A phenylalanine, the only aromatic residue of the site, sat on a strand beside a helix in the target, a DUF2007 domain-containing protein from Cytophagales. The binder was a nanobody (VHH) that met the strand and the helix with its CDR2 and CDR3 loops.

Target sequence: MDNWQKVFTNNQQHKAEIVKAVLEENDISAVVVSKKDSLYQLGNYEVYVSSENVLSAVKMINDDIHFE

Starting nanobody: QVQLQESGGGLVQAGGSLRLSCAASGRTFSIKYSGWFRQAPGKEREFVATIDWDGSNTYYTDSVKGRFTISRDNAKNTVYLQMNSLKPDDTAVYYCAADVKRDYLAILEEYFDYWGQGTQVTVSS

A model of the two together, with the target as the first chain:
Amino acid sequence: MDNWQKVFTNNQQHKAEIVKAVLEENDISAVVVSKKDSLYQLGNYEVYVSSENVLSAVKMINDDIHFE
Amino acid sequence: QVQLQESGGGLVQAGGSLRLSCAASGRTFSIKYSGWFRQAPGKEREFVATIDWDGSNTYYTDSVKGRFTISRDNAKNTVYLQMNSLKPDDTAVYYCAADVKRDYLAILEEYFDYWGQGTQVTVSS
């Protein structure tokens, strides 16, 4: 069984969805997981990839995705 | 700014265990990932393990999976590398590193802003 590895986290859903979209455009399967904190806060949004794609995904996030 | 100090290195026989510590000081609240790298004589420095600020995300290079464990104690601002089942090939200077910038998994050397001075680990057969 391949382990899924968290490669990105952010409190804004649209950023996690952009990361997923870029990875999938490049044939890296990715999953966005919403992690809700307590009753009073919006959760974090995490992006996971399979362990075989971790290095490629991290390089792509660093090189191709620029948030301001 | 962040300062890092490694300790716990030494000489150990193959099959043995050693625990490295990395104490952080300064603006430690800014650390996003802490990592361990190692450099054997005549080789490039290589990634070993990384852990995020709350300990929930860890990643290891393949050659140490199942033998090494990275952990953290936030009360002490210290990251540990527990090294079990040591092999002569694990002989290297081990460096602690910290990333203060990224929202993504920190595994490449250029992602880390701060570095310790290194601690020698020697595994004899």
């Amino acid at each position: 069984m391949d382990n899924w590895q968290k490669v990105f986290t952010n409190n804004q859903q649209h950023k996690a969805e952009i990361v997923k979209a870029v990875l999938e455009e490049n044939d890296i399967s990715a999953v966005v997981v919403s992690k809700k904190d307590s009753l009073y806060q919006l959760g974090n949004y995490e992006v996971y990839v399979s362990s075989e794609n971790v290095l490629s995904a991290v390089k792509m996030i660093n090189d191709d995705i620029h948030f301001e | 700014q962040v300062q890092l100090q490694e300790s716990g290195g030494g000489l150990v026989q193959a099959g043995g265990s050693l625990r490295l510590s990395c104490a952080a000081s300064g603006r430690t609240f800014s650390i996003k990932y802490s990592g361990w790298f190692r450099q054997a004589p005549g080789k490039e420095r290589e990634f070993v393990a990384t852990i995020d600020w709350d300990g929930s995300n860890t990643y290891y290079t393949d050659s140490v999976k199942g033998r090494f464990t990275i952990s953290r104690d936030n009360a002490k601002n210290t990251v540990y590398l527990q090294m079990n089942s040591l092999k002569p090939d694990d002989t290297a200077v081990y460096y602690c590193a910290a990333d203060v910038k990224r929202d993504y998994l920190a595994i490449l050397e250029e992602y880390f802003d701060y570095w310790g001075q290194g601690t020698q680990v020697t595994v004899s057969s």

Every structure and outcome here reflects a computed view of the interface, and none was measured in a lab. Numbering is sequential along each chain and follows no antibody scheme.

At the start, binder N57 and T58 hydrogen-bonded to target Q5, and N57 also held target K6. Binder D103 and L105 paired their backbones with the strand on either side of that phenylalanine, F8, while CDR3 side chains gathered around V58 on the target helix. Each variant was made from the best design so far, called the working design, and compared with it. All substitutions were in the binder.

Y104F was flagged as probably tighter than the starting design in the prediction. The CDR3 tyrosine had lain against target F8, V58, I61 and N62 and hydrogen-bonded to N62. Phenylalanine gave up that bond and kept all the packing, which suggests that the hydroxyl did not repay the cost of bringing it into a mostly nonpolar spot. This variant became the working design.

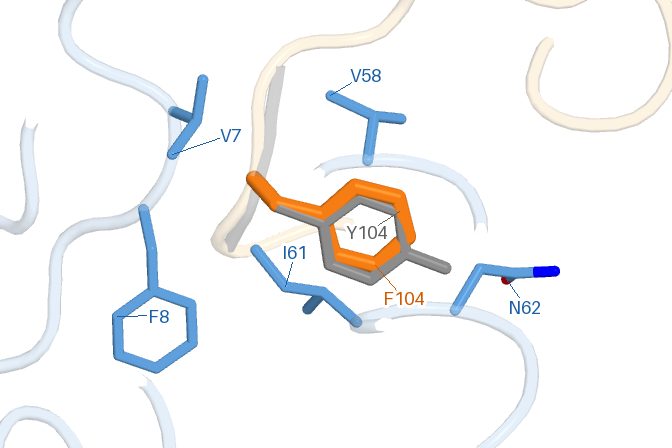
Y104F, with the old side chain in gray, the new one in orange and target V7, F8, V58, I61 and N62 in blue. The close-ups each come from a single predicted structure, whose polar contacts are dashed; the text follows the consensus of the predictions, so the two can differ.

Y59N was predicted to be very unfavorable for binding. In CDR2, the tyrosine had rested on target Q5 and V54, and with asparagine there the nanobody could not be placed reliably. A short polar amide probably could not cover the surface that the ring had covered. Y59 stayed.

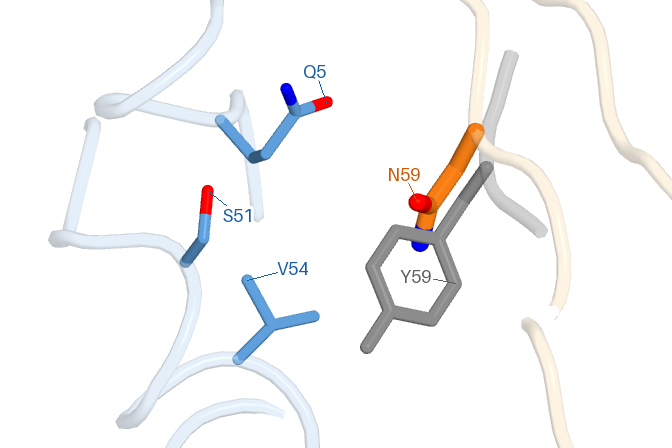
Y59N beside target Q5, S51 and V54.

The computed effect of S56V with D103N on binding was strongly detrimental. S56 in CDR2 had only grazed target K6, whereas D103 in CDR3 had packed against target F8, paired its backbone with T9 and hydrogen-bonded to N10. The variant had no dependable pose and was dropped. The richer contacts of D103 made it the likelier source of the loss, but the two substitutions were not separated.

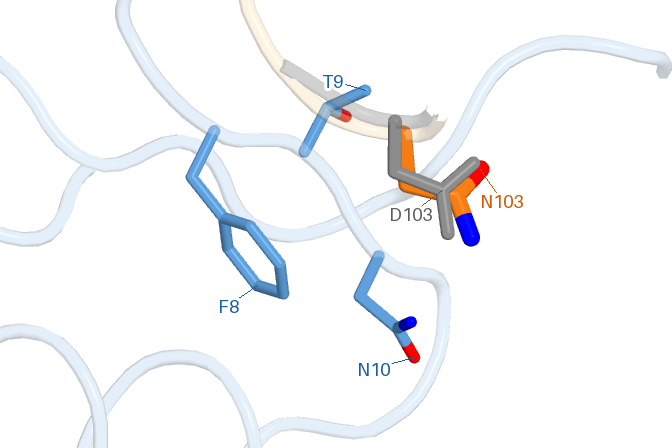
D103N beside target F8, T9 and N10.

D103S alone drew a flag for a large predicted loss of affinity. Serine kept the contact with target F8 and the backbone bond to T9, but the hydrogen bond to N10 disappeared. That pointed to the reach or charge of the aspartate as important at this end of the strand, and D103 was retained.

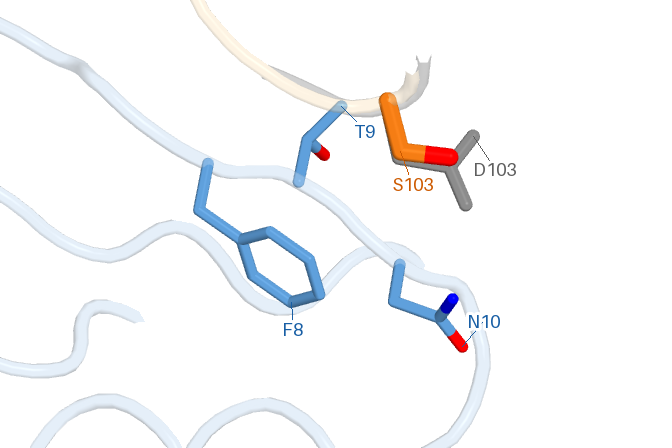
D103S with target F8, T9 and N10.

Between the working design and the variant carrying F104Y and L105R, the better predicted binder was the working design, by far. L105 had lain against target Q5, V7 and V58 while pairing its backbone with V7, and the variant could not be positioned with confidence. Since F104Y merely restored the starting residue, which had supported a defined interface, the likely main cause was a charged arginine in the leucine's largely nonpolar seat.

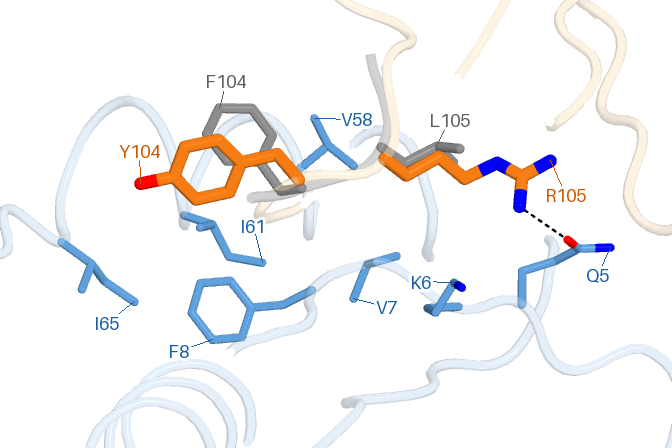
L105R and F104Y among target Q5, V7, F8, V58 and I61.

Applied to the working design, L105T strongly disfavored binding in the model. The leucine's bridge from target Q5 and V7 on the strand to V58 on the helix gave way to an uncertain pose. Threonine is shorter, more polar and branched close to the backbone, so it probably could not fill that space. L105 stayed.

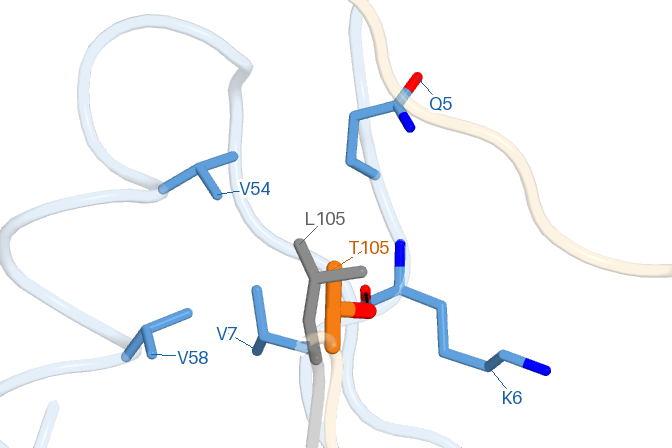
L105T near target Q5, V7, V54 and V58.

D103Y with F104K was flagged as probably much looser than the working design in the prediction. The original pair had spanned target F8, T9 and N10 on the strand and V58, I61 and N62 on the helix, and no trustworthy arrangement emerged for their replacements. Losing the aspartate or putting a lysine's charge among nonpolar residues could each have contributed. Neither was kept.

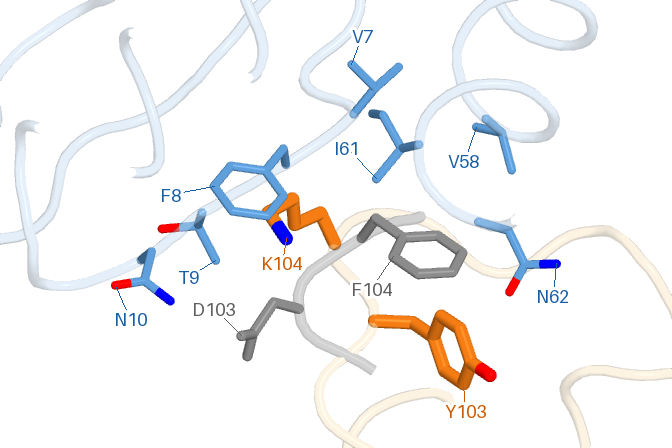
F104K and D103Y laid onto the earlier design's pose, near target F8, T9, N10, V58, I61 and N62.

Y111F was predicted to be about neutral for binding. Phenylalanine at this CDR3 position touched target V58 and N62 just as tyrosine had, although binder L108 lost its contact with target L55. The hydroxyl appeared to add little, and the working design was left unchanged.

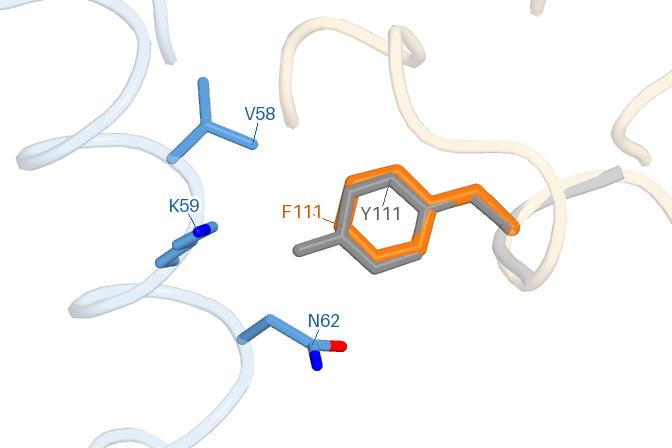
Y111F beside target V58, K59 and N62.

The modelled effect of F104E with I107T on binding was severely detrimental. F104 had sat between target F8 and the helix, and I107 had covered target L55 and V58. The variant found no settled position and was set aside. Both substitutions made a nonpolar contact more polar, a plausible reason for the loss, though their shares were unknown.

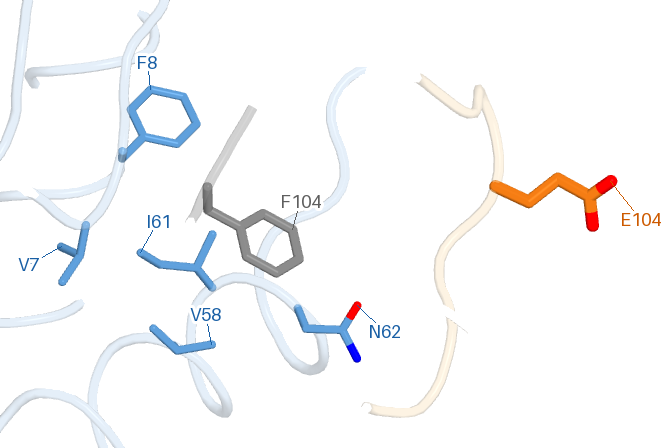
F104E laid onto the earlier design's pose, with target V7, F8, V58, I61 and N62.

R102H drew a flag for a predicted gain in affinity. Arginine at this CDR3 position had only brushed target N62, and histidine did the same, so the contacts did not explain the gain. The substitution joined Y104F in the working design.

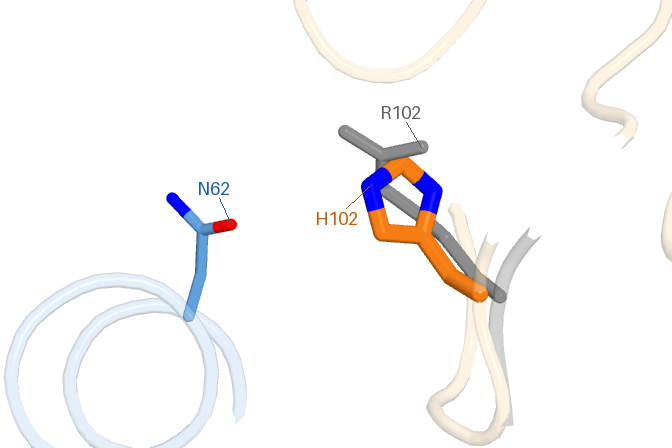
R102H near target N62.

Of the working design and its F104L variant, the one expected to bind better was the working design. Leucine touched target V58, I61 and N62, as phenylalanine did in this background, so no lost partner accounted for the difference. The broad, flat ring may simply have filled the space more fully. F104 was retained, even though the variant added a contact between binder L108 and target V58.

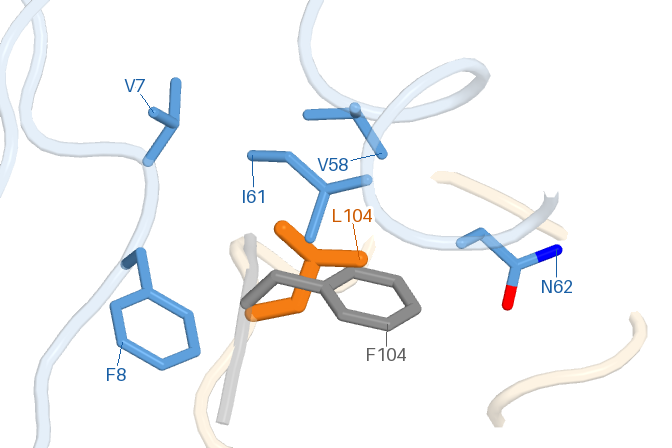
F104L among target V7, F8, V58, I61 and N62.

Applied to the working design, Y59L was computed to disfavor binding heavily. The tyrosine had packed against target Q5 and V54, while the leucine variant had no reliable placement and was discarded. With both a polar and an aliphatic replacement faring badly, the position seemed to need something particular to tyrosine, perhaps its ring or its length.

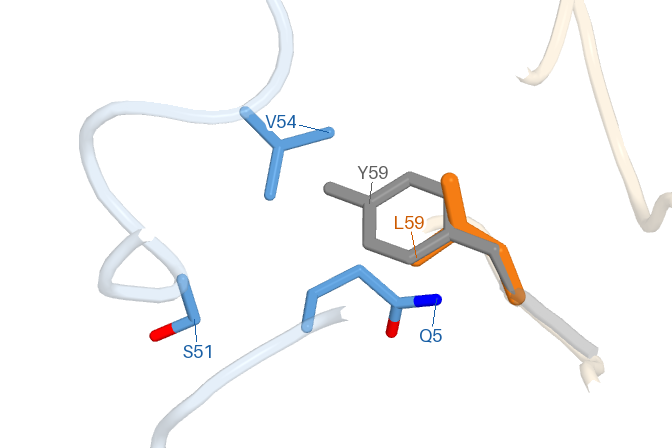
Y59L laid onto the earlier design's pose, beside target Q5, S51 and V54.

S34T with Y111N was flagged as probably much tighter than the working design in the prediction. Position 34 in CDR1 made no consistent contact with the target as either serine or threonine. At 111, a ring lying on target V58 and N62 gave way to an amide that hydrogen-bonded to N62. Nearby, binder L108 gained packing against target V58 and N62, and binder E110 gained its own hydrogen bond to N62. The smaller residue may have let the loop settle against the helix, but an indirect contribution from S34T could not be excluded. Both substitutions were carried forward.

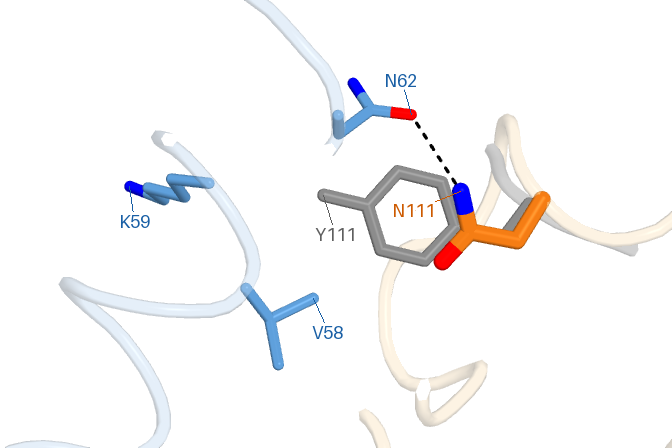
Y111N beside target V58, K59 and N62.

I107Q was predicted to be highly unfavorable for binding. Isoleucine had packed against target L55 and V58, whereas glutamine only skimmed V54, L55 and V58. A flexible side chain with a polar tip was presumably a poor match for this aliphatic face of the helix, and I107 stayed.

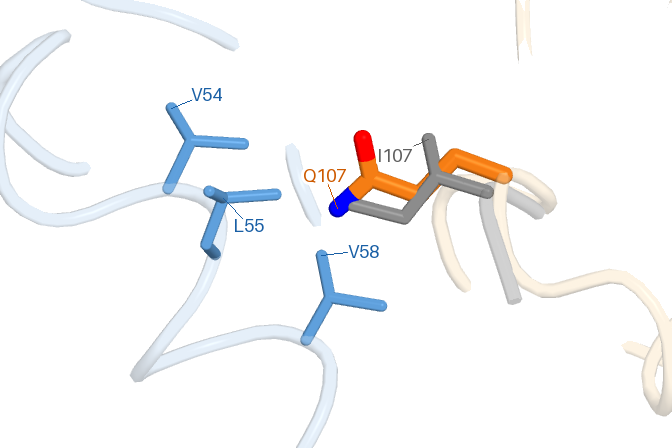
I107Q facing target V54, L55 and V58.

The effect of L108V with N111F on predicted binding was strongly detrimental. L108 had lain across target V58, K59 and N62, but valine made only a glancing contact with L55. Phenylalanine at 111 traded the hydrogen bond to target N62 for packing on V58 and N62. Elsewhere, binder L105 lost target V58, and binder E110 lost both its bond to N62 and its closeness to the like-charged D63. A shorter side chain at 108 and a bulkier one at 111 may together have shifted the loop. The pair was rejected.

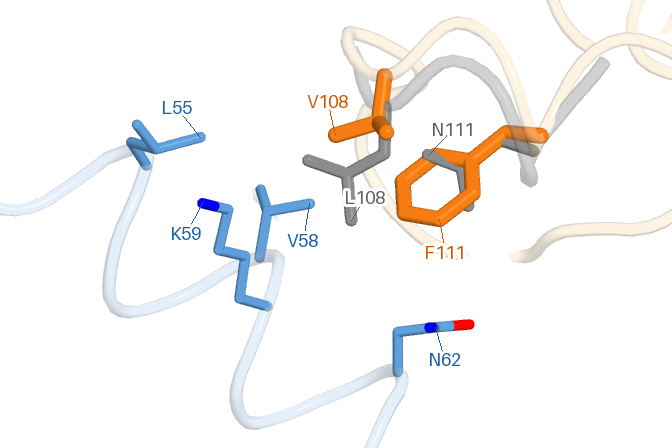
L108V and N111F with target L55, V58, K59 and N62.

D103Y, this time alone, drew a flag for a predicted loss of affinity. Tyrosine preserved the backbone bond to target T9 but lost the packing on F8 and the hydrogen bond to N10. As with serine, backbone pairing apparently could not make up for the missing aspartate, and the substitution was not kept.

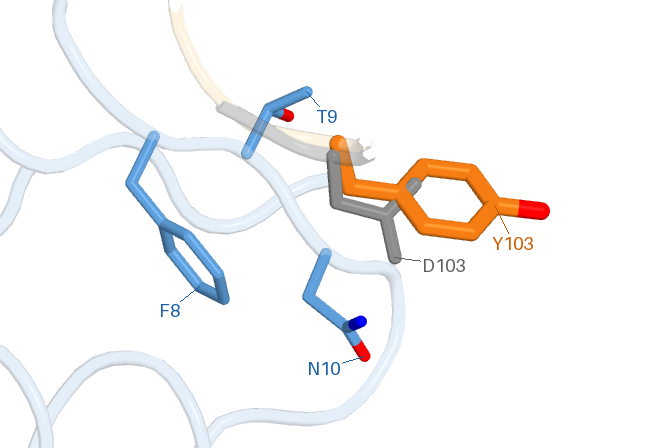
D103Y beside target F8, T9 and N10.

Between the working design and the variant with I107R and N111F, the better modelled binder was the working design, by a wide margin. I107 had covered target L55 and V58, and N111 had hydrogen-bonded to target N62. With both replaced, the pose was too uncertain to read. A charge on the aliphatic patch and the loss of the amide were both plausible causes, and this variant could not distinguish them.

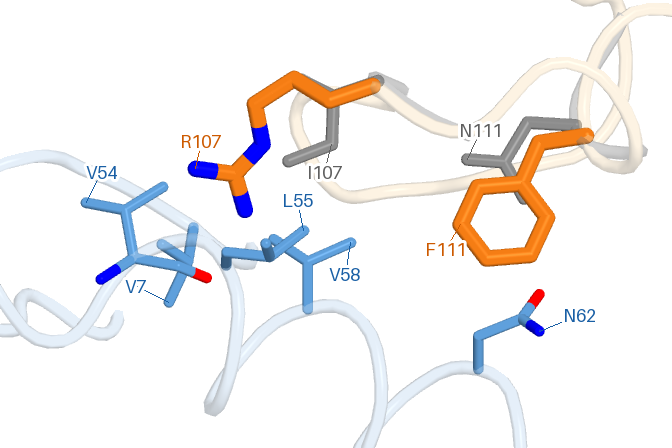
I107R and N111F laid onto the earlier design's pose, near target V54, L55, V58 and N62.

Applied together to the working design, L105A and L108D were expected to disfavor binding sharply. The leucines had shared target V58, with L105 also reaching Q5 and V7, and L108 reaching K59 and N62. No convincing complex emerged, and both leucines stayed. Alanine removed most of one nonpolar side chain and aspartate put a charge in place of the other, so either could have undone the packing.

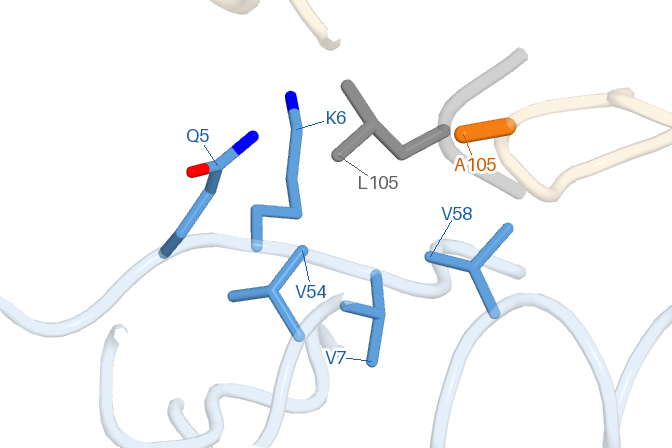
L105A near target Q5, V7, V54 and V58.

D103H was flagged as probably far looser than the working design in the prediction. Histidine held the backbone bond to target T9 and lost the contacts with F8 and N10, again suggesting a need for the aspartate, which was kept. Tyrosine had lost the same contacts at a smaller cost, a difference the contacts did not explain.

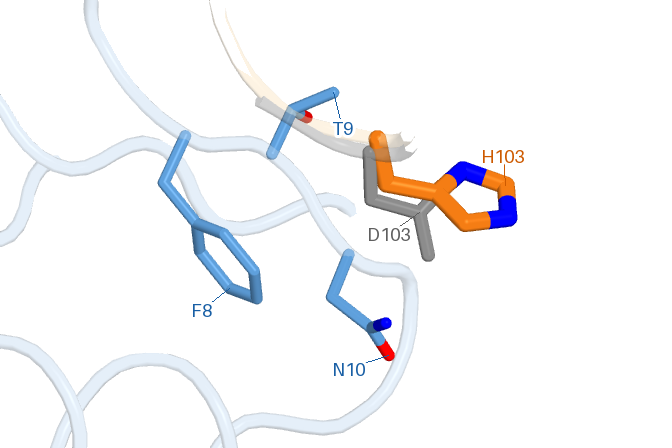
D103H with target F8, T9 and N10.

The best design overall carried S34T, R102H, Y104F and Y111N. It was predicted to bind far better than the starting nanobody, and its interface was modelled with confidence.

Final nanobody: QVQLQESGGGLVQAGGSLRLSCAASGRTFSIKYTGWFRQAPGKEREFVATIDWDGSNTYYTDSVKGRFTISRDNAKNTVYLQMNSLKPDDTAVYYCAADVKHDFLAILEENFDYWGQGTQVTVSS

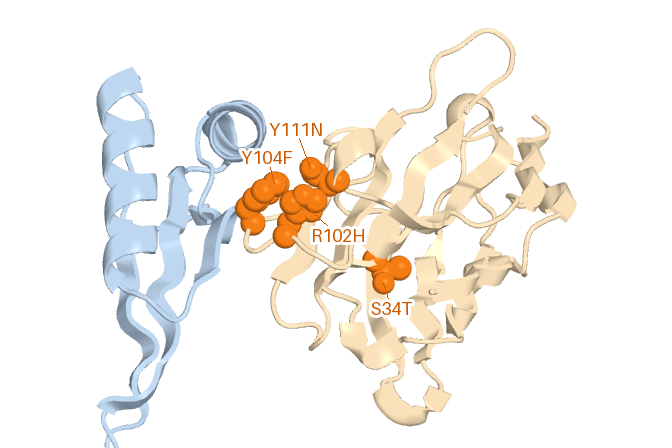
The whole final complex, with the target in pale blue, the binder in pale orange and the side chains that differ from the start as orange spheres.

Along the target strand, the predictions favored a binder that paired its backbone with V7 and T9 and added specific side chains at either end. One was aspartate at binder position 103, hydrogen-bonded to target N10, where serine, tyrosine and histidine all fell short. The other was tyrosine at 59 against target Q5 and V54, where neither asparagine nor leucine would serve. Binder N57 and T58 also bonded to the strand but were never varied.

Around target V58, the predictions favored substantial nonpolar side chains in CDR3: phenylalanine at 104 over tyrosine or leucine, leucine at 105 and isoleucine at 107. Leucine at 108 belonged to the same cluster, though it was changed only alongside other residues. Near target N62, the favored arrangement had hydrogen bonds from binder E110 and a small amide at 111, which arrived together with T34. Histidine was preferred to arginine at 102 for no evident reason. The changes to avoid, by these predictions, were replacing binder D103 or Y59 and bringing short, polar or charged side chains into the nonpolar cluster.